Scientist: The target is a YciI family protein from Halocynthiibacter, possibly just one domain, and the binder is a nanobody.

Target: MPRFILAYIPGNAPQPSPDEGAAHRKRYESWIKDNGDAILEPANPFGPSQNISTEGSGESKILKGMMGYTLIEAADMDAATAIAKSCPFLEMGTIDVAPLMSM

Starting design: DVQLVESGGGSVQAGGSLRLSCAASGKTNLITALGWFRQAPGKEREGVAAGPTRSGSTYYADSVKGRFTVSLDNAENTVYLQMNSLKPEDTALYYCAAKLFFFGPPLDPDDYAYWGQGTQVTVSS

Co-folded model of the target and the binder:
């Protein structure tokens, strides 16, 4: 089955209260359970990122601001997008969905 | 679904050691952290130690730092809790638990989705 990355890009939403944060984490847990057959890696957080060139290290260009990703299996882009559209992270940001091409 | 089975509990005198094991089975690829919690009679369940199944940090309650060590064997989907220098205050039912996401407080029991049945640890004077 084709593999897709769901990359998490936080928006400008206000920080939730502790109770709102806990409730959101419970929705996230349910989303993981509901999509458990499709999820290959549920959470891959990024640490600080850098851009490397022949001139040395600089500010990250693409990964700047991304929190991490989820790796999924899905039949096609429409199926992968449907999984992403149900993700509670959309309350706080957006999700880039991209296929991993097989060789 | 994830199943968790604890073992290694028992009785020991103060100053002794025990090693707890927790074997995970089922959809273990969904697990991001495995943790140990404990509950003494009449008290609330409290976090003891947790470690990530991927890259990340281990966490310990202040009351067990330097005495307990959490370790993971990802090939066997097993988490261990090495408990040294045991005190009567460590007497409790010890639970293994599994977390499905990578954020939130590391030792908050409300963030753990699956739980074992517990293994009793009794430390006598």
């Amino acid at each position: 089955m084709p593999r897709f990355i769901l990359a998490y890009i936080p928006g400008n939403a206000p920080q939730p209260s502790p109770d709102e944060g806990a409730a959101h984490r419970k929705r996230y847990e349910s989303w993981i359970k509901d999509n458990g057959d499709a999820i290959l890696e549920p959470a891959n957080p990024f640490g600080p990122s850098q851009n490397i060139s022949t001139e040395g290290s600089g500010e990250s260009k693409i990964l700047k601001g991304m929190m991490g990703y989820t790796l999924i299996e899905a039949a096609d882009m429409d199926a992968a997008t449907a999984i992403a559209k149900s993700c509670p992270f959309l309350e706080m940001g957006t999700i880039d969905v991209a296929p991993l091409m097989s060789m | 679904d994830v199943q968790l089975v604890e073992s290694g509990g028992g009785s020991v005198q103060a100053g002794g050691s025990l090693r707890l094991s927790c074997a995970a089975s089922g959809k273990t690829n969904l697990i991001t952290a495995l943790g140990w919690f404990r509950q003494a009679p009449g008290k609330e369940r409290e976090g003891v130690a947790a470690g990530p199944t991927r890259s990340g940090s281990t966490y310990y309650a202040d009351s067990v730092k330097g005495r307990f060590t959490v370790s993971l064997d990802n090939a066997e989907n097993t988490v261990y809790l090495q408990m040294n220098s045991l005190k009567p205050e460590d007497t409790a039912l010890y639970y293994c638990a599994a977390k499905l996401f990578f954020f939130g407080p590391p030792l908050d029991p409300d963030d753990y989705a699956y739980w074992g049945q517990g293994t009793q640890v009794t430390v006598s004077s």

Numbering sequentially along each chain, how does the nanobody sit?

Colleague: The structures and the effects on binding are all computed, not measured. In CDR1, binder Lys27 forms a salt bridge with target Asp37, Asn29 hydrogen-bonds to the target's Ile39 backbone, and Leu30 rests on target Ile32, Gly36 and Ile39. CDR3 covers the target helix from Arg25 to Lys33, with binder Asp111 salt-bridged to that arginine, while binder Phe102 reaches a target loop.

Scientist: What happens with the CDR3 substitutions p.Phe101Tyr and p.Asp110Asn?

Colleague: The candidate is computed to be about neutral, so the starting design stays. Tyr101 keeps target Arg25 and trades Glu29 for Tyr28, while binder Phe103 loses Arg25. Position 110 still bonds to target Lys26 through its backbone, which should not require a charged side chain.

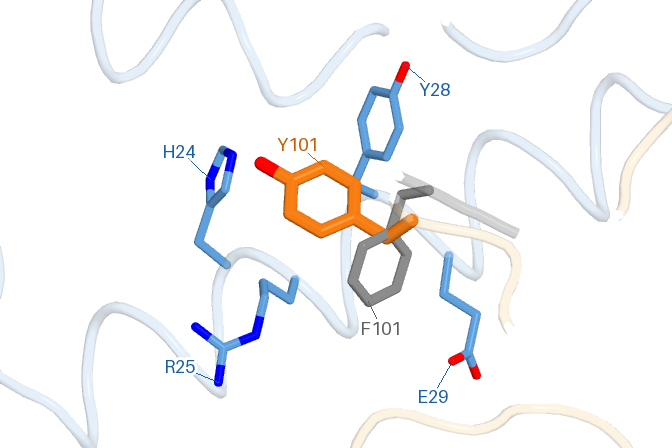
Substitution p.Phe101Tyr near Arg25, Tyr28 and Glu29, with the old side chain gray, the new one orange and target residues blue. The close-ups each come from a single predicted structure, whose polar contacts are dashed; only those that persist from model to model count as bonds in the text.

Scientist: And p.Phe102Tyr alone?

Colleague: That is computed to be favorable and becomes the running best. Both rings lie against target Ala43 and Pro45, so the contacts don't explain the gain. The added hydroxyl may suit a partly exposed loop surface.

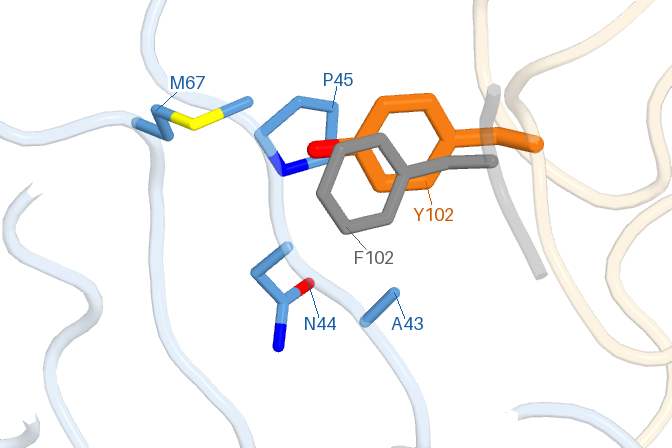
Substitution p.Phe102Tyr with target Ala43, Asn44, Pro45 and Met67.

Scientist: What about p.Tyr112Gln, further along CDR3?

Colleague: It is computed to be unfavorable and is dropped. The tyrosine only grazes target Glu29, and glutamine grazes Lys26 and Glu29. However, binder Phe101 loses packing with Glu29, and Asp111 with Arg25, so the effect may be indirect.

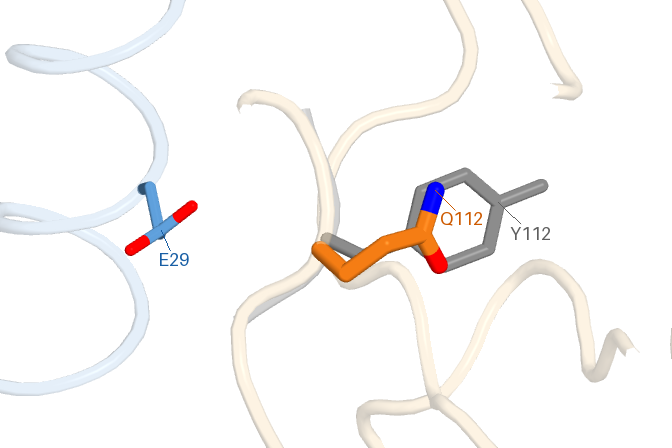
Substitution p.Tyr112Gln beside target Glu29.

Scientist: Suppose p.Thr32Val in CDR1 comes with p.Leu100Asn in CDR3.

Colleague: The computed effect is unfavorable. Either residue at binder position 32 just brushes target Pro42. Leu100 packs against target Ile32 and Lys33, whereas asparagine contacts Ile32 and Glu29, bonding to the latter's backbone. Binder Ala113 gains a hydrogen bond, but Leu30 loses Ile32. A polar amide may cover this hydrophobic spot poorly.

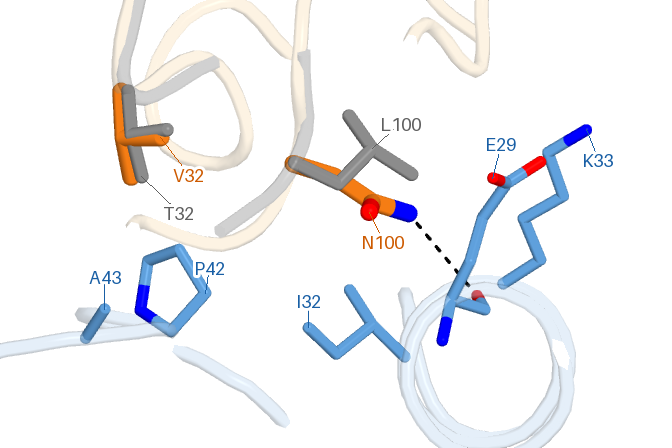
Substitutions p.Leu100Asn and p.Thr32Val with target Glu29, Ile32, Lys33 and Pro42.

Scientist: How do p.Leu100Val and p.Phe101Met fare?

Colleague: They are computed to be unfavorable together. Val100 trades target Lys33 for Glu29, and Met101 keeps only Arg25 where phenylalanine also covers Tyr28 and Glu29. Again binder Ala113 gains a bond and Leu30 loses target Ile32, hinting that leucine at 100 supports the surrounding packing.

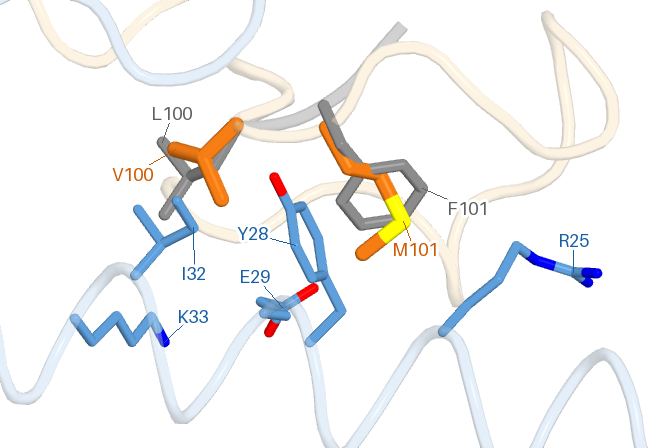
Substitutions p.Leu100Val and p.Phe101Met with target Arg25, Tyr28, Glu29, Ile32 and Lys33.

Scientist: Take p.Phe101Leu, p.Tyr102Phe and p.Pro105Ser, all in CDR3.

Colleague: This trio is computed to be unfavorable. Leu101 holds target Arg25 and Tyr28 but not Glu29. Ser105 loses proline's light touch on Arg25, and binder Asp111 loses packing there too. Phe102 keeps its contacts but undoes the earlier gain, which may account for some of the decline.

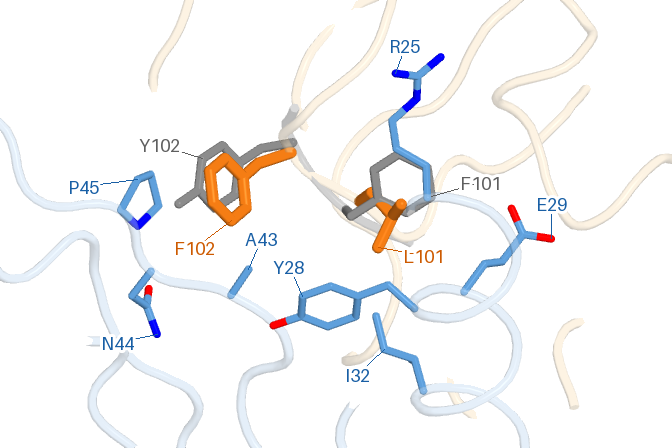
Substitutions p.Phe101Leu and p.Tyr102Phe with target Arg25, Tyr28, Ala43 and Pro45.

Scientist: What of p.Asn29Ser, p.Phe103Leu and p.Ala113Ile?

Colleague: They are computed to be strongly unfavorable, leaving no reliable binding pose. In the running best, Asn29 bonds to the backbone of target Ile39 and Leu40, Phe103 covers Arg25 and Tyr28, and Ala113 meets Glu29. The three effects cannot be separated.

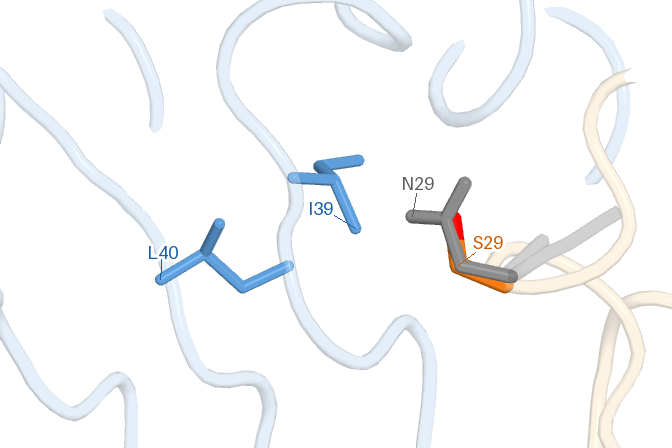
Substitution p.Asn29Ser near target Ile39 and Leu40.

Scientist: And p.Asn29His with p.Asp110Glu?

Colleague: Little change is computed, so the running best stands. His29 keeps the bond to target Ile39 and lays its ring against Leu40 instead of bonding to it. Glu110 preserves the backbone bond to target Lys26.

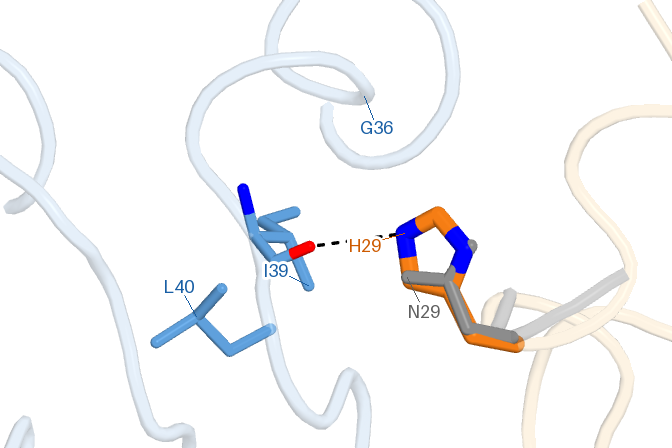
Substitution p.Asn29His with target Gly36, Ile39 and Leu40.

Scientist: What does p.Tyr114Trp do, at the end of CDR3?

Colleague: By itself it is computed to be strongly unfavorable. Tyrosine lies against target Lys33, but with tryptophan the nanobody has no dependable placement. Perhaps the larger ring doesn't fit there.

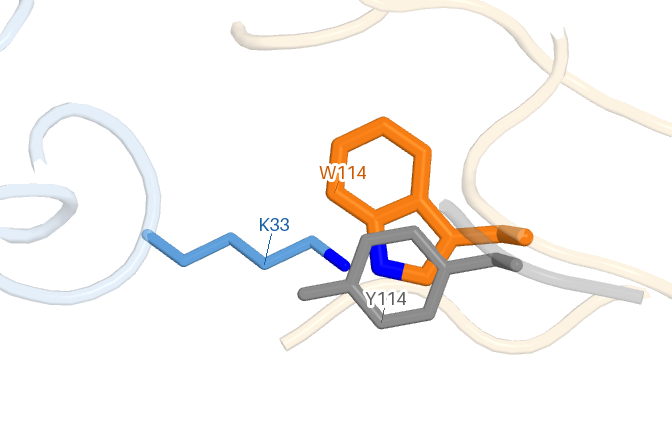
Substitution p.Tyr114Trp beside target Lys33.

Scientist: Consider p.Phe103Leu with p.Ala113Tyr.

Colleague: That pair is computed to be unfavorable. Tyr113 adds target Lys33 to alanine's Glu29 contact, and binder residues 100 and 101 shift partners. Leu103 loses target Tyr28 and scarcely reaches Arg25, suggesting that those two prefer a broad ring at 103.

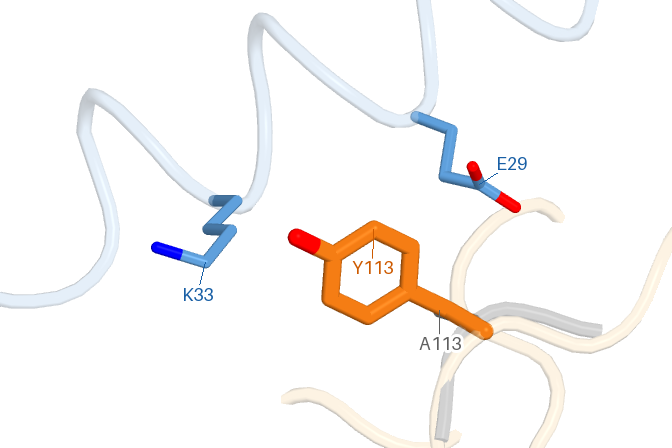
Substitution p.Ala113Tyr with target Glu29 and Lys33.

Scientist: How about p.Arg54Asn in CDR2 with p.Asp111Asn?

Colleague: A large unfavorable effect is computed. Arg54 skims the target loop from Glu41 to Asn44, while asparagine makes no lasting contact. Uncharged Asn111 gives up the salt bridge to target Arg25, and binder Phe101 loses Glu29. The missing bridge is the likelier cause, though it isn't isolated.

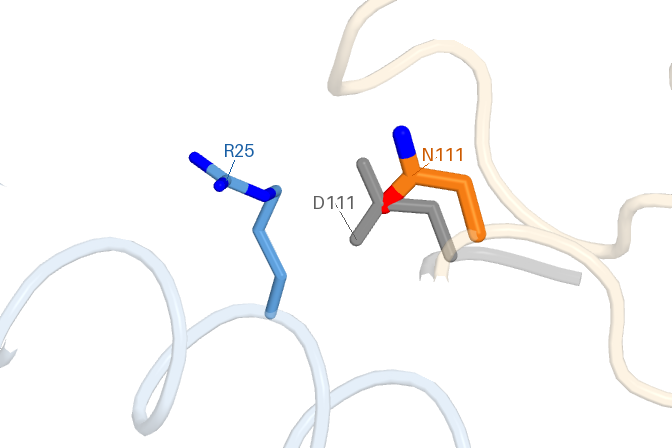
Substitution p.Asp111Asn beside target Arg25.

Scientist: And p.Asn29His, p.Phe101Asn and p.Tyr102Phe together?

Colleague: These are computed to be unfavorable. His29 again engages target Ile39 and Leu40, but the small, polar Asn101 keeps only Tyr28, losing Arg25 and Glu29. Phe102 retains its contacts while giving up the helpful hydroxyl, so both CDR3 substitutions may contribute.

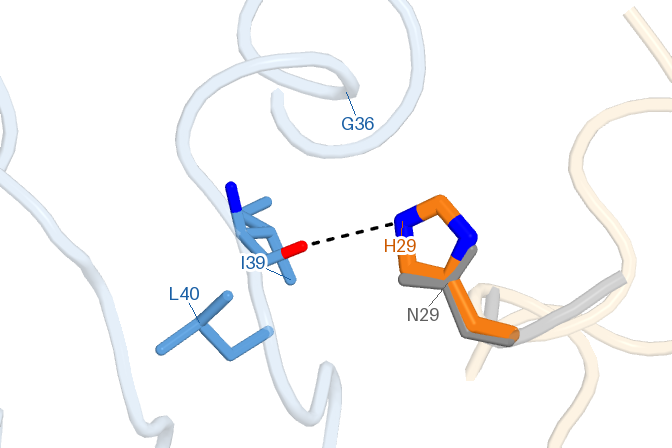
Substitution p.Asn29His near target Gly36, Ile39 and Leu40.

Scientist: What comes of p.Leu30Trp with p.Asp111His?

Colleague: The computed result is strongly unfavorable, with no trustworthy pose. Tryptophan may crowd the spot where Leu30 meets target Ile32 and Ile39, and histidine removes the negative charge facing target Arg25. Either could be responsible.

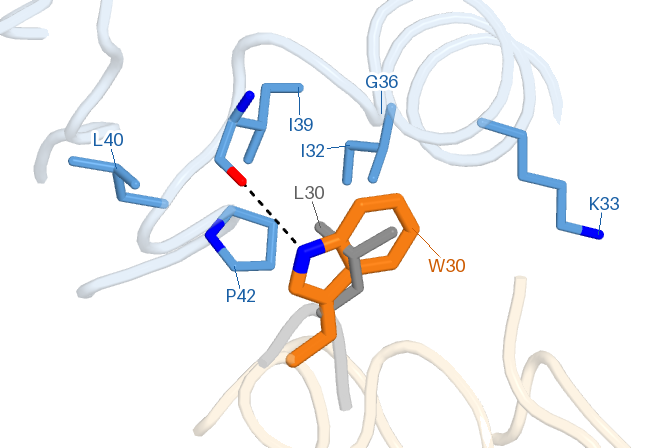
Substitution p.Leu30Trp with target Ile32, Gly36, Ile39 and Pro42.

Scientist: And p.Asn29Met with p.Ala113Ser?

Colleague: This too is computed to be strongly unfavorable, and the binding mode is unresolved. Methionine cannot make asparagine's side-chain hydrogen bonds to the target backbone, and serine adds a hydroxyl where alanine meets target Glu29. I would suspect the lost bonds.

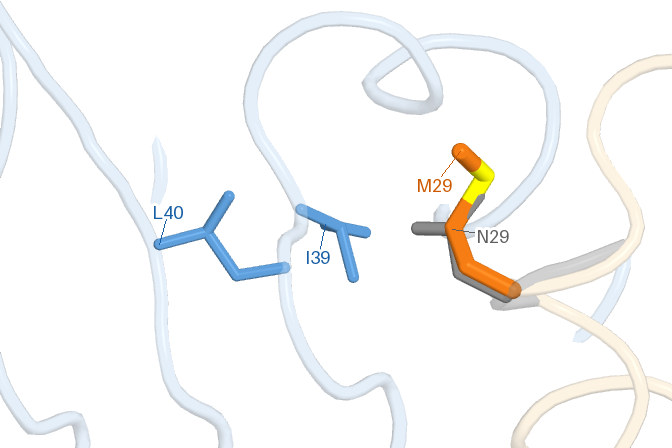
Substitution p.Asn29Met near target Ile39 and Leu40, with the variant overlaid on the earlier design's pose.

Scientist: What about combining p.Asn29His, p.Phe101Leu and p.Tyr112Gln?

Colleague: The combination is computed to be favorable, and all three join Tyr102 in the running best. His29 bonds to target Ile39 and rests on Leu40, Leu101 keeps Arg25 and Tyr28 without Glu29, and Gln112 brushes Lys26 and Glu29. Binder Leu30 gains target Pro42, and Ala113 a backbone bond to Lys33. Since p.Tyr112Gln alone is unfavorable, context evidently matters, and no single substitution can take the credit.

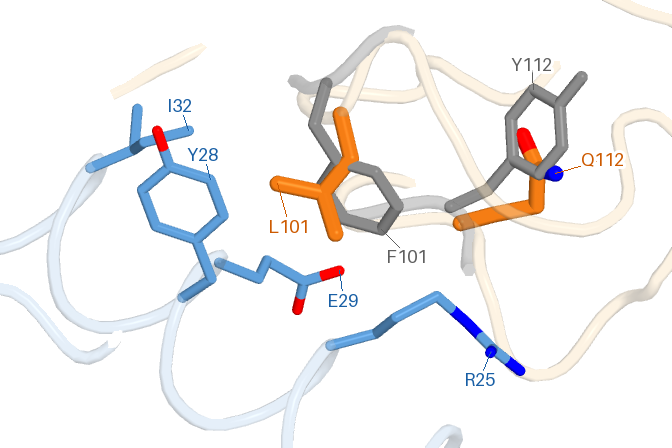
Substitutions p.Phe101Leu and p.Tyr112Gln with target Arg25, Tyr28, Glu29 and Ile32.

Scientist: From there, what do p.Phe103Val, p.Asp111Asn and p.Tyr114Leu do?

Colleague: They are computed to be strongly unfavorable. Val103 loses target Tyr28 and hardly meets Arg25, Asn111 forfeits the salt bridge, and Leu114 only grazes Lys33. New contacts from binder Lys27, Leu101 and Gln112 apparently cannot replace two rings and a charge.

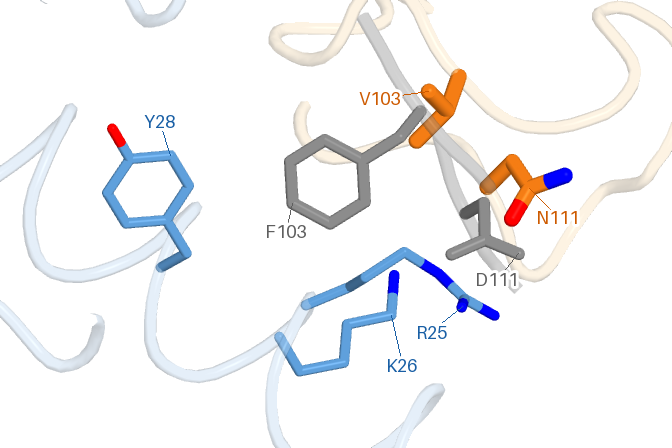
Substitutions p.Asp111Asn and p.Phe103Val with target Arg25, Lys26 and Tyr28.

Scientist: And p.His29Ser with p.Pro105Asp?

Colleague: The computed effect is large and unfavorable. Ser29, perhaps too short, leaves target Ile39 and Leu40 and just brushes Pro42, while Asp105 loses proline's faint Arg25 contact. Binder Gln112 gains a bond to target Lys26, but Lys27 loses its salt bridge and Phe103 loses target Tyr28, so both loops seem disturbed.

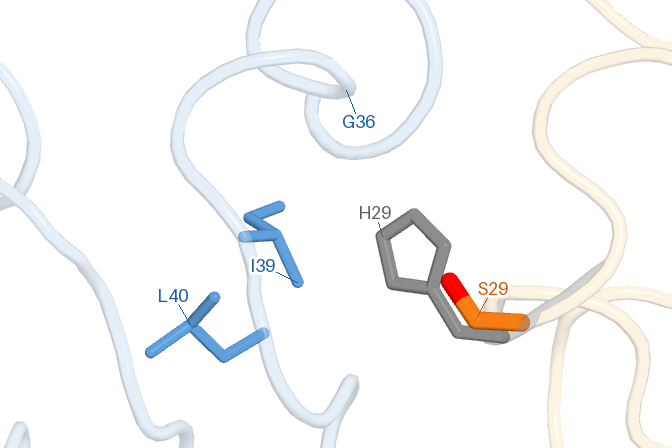
Substitution p.His29Ser with target Gly36, Ile39 and Leu40.

Scientist: How do p.Phe103Trp and p.Asp110Trp fare?

Colleague: They are computed to be favorable and are both kept. Trp103 covers target Arg25 and Tyr28 as phenylalanine does. Trp110 retains the backbone bond to target Lys26, packs against Ala22 and Lys26, and hydrogen-bonds to the Ala22 backbone. That added reach along the helix plausibly helps, though neither substitution is tested alone.

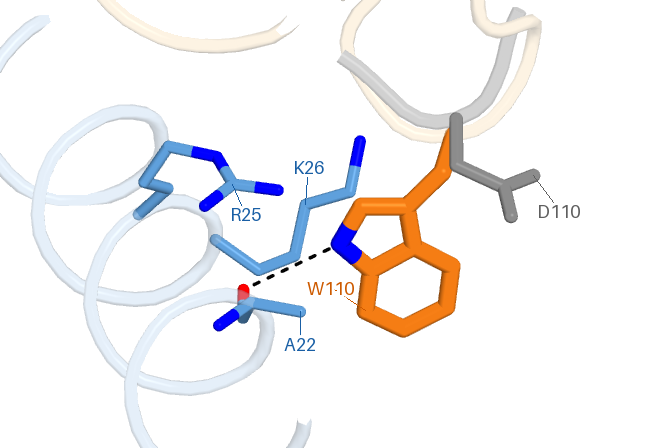
Substitution p.Asp110Trp with target Ala22, Arg25 and Lys26.

Scientist: Which design is best overall?

Colleague: That one, carrying p.Asn29His, p.Phe101Leu, p.Phe102Tyr, p.Phe103Trp, p.Asp110Trp and p.Tyr112Gln. It is computed to be far more favorable than the start, with a confidently predicted interface.

Final design: DVQLVESGGGSVQAGGSLRLSCAASGKTHLITALGWFRQAPGKEREGVAAGPTRSGSTYYADSVKGRFTVSLDNAENTVYLQMNSLKPEDTALYYCAAKLLYWGPPLDPWDQAYWGQGTQVTVSS

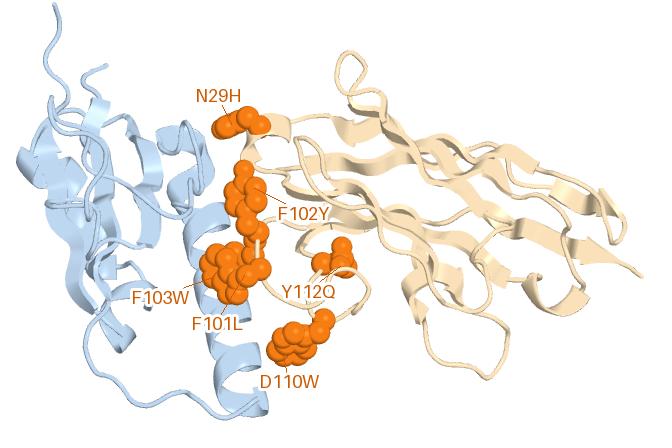
The whole final complex, with the target pale blue, the binder pale orange and side chains differing from the start as orange spheres.

Scientist: So what does this target want from a binder?

Colleague: The predictions favor hydrophobic cover along its helix, flanked by salt bridges from binder Asp111 to target Arg25 and binder Lys27 to target Asp37. They favor leucines at binder 30 and 100 against target Ile32, leucine or an aromatic at 101, and a large ring at 103 over target Arg25 and Tyr28. Tyrosine suits 102 by target Ala43 and 114 by Lys33, while tryptophan at 110 reaches target Ala22. At binder 29, they favor histidine or asparagine bonding to the target's Ile39 backbone.

The clearest thing to avoid is tryptophan at binder 114. With less certainty, since these substitutions come in groups, the predictions also disfavor removing the charge at 111, shrinking 103, placing serine or methionine at 29, and replacing Leu30, Leu100, Pro105 or Ala113.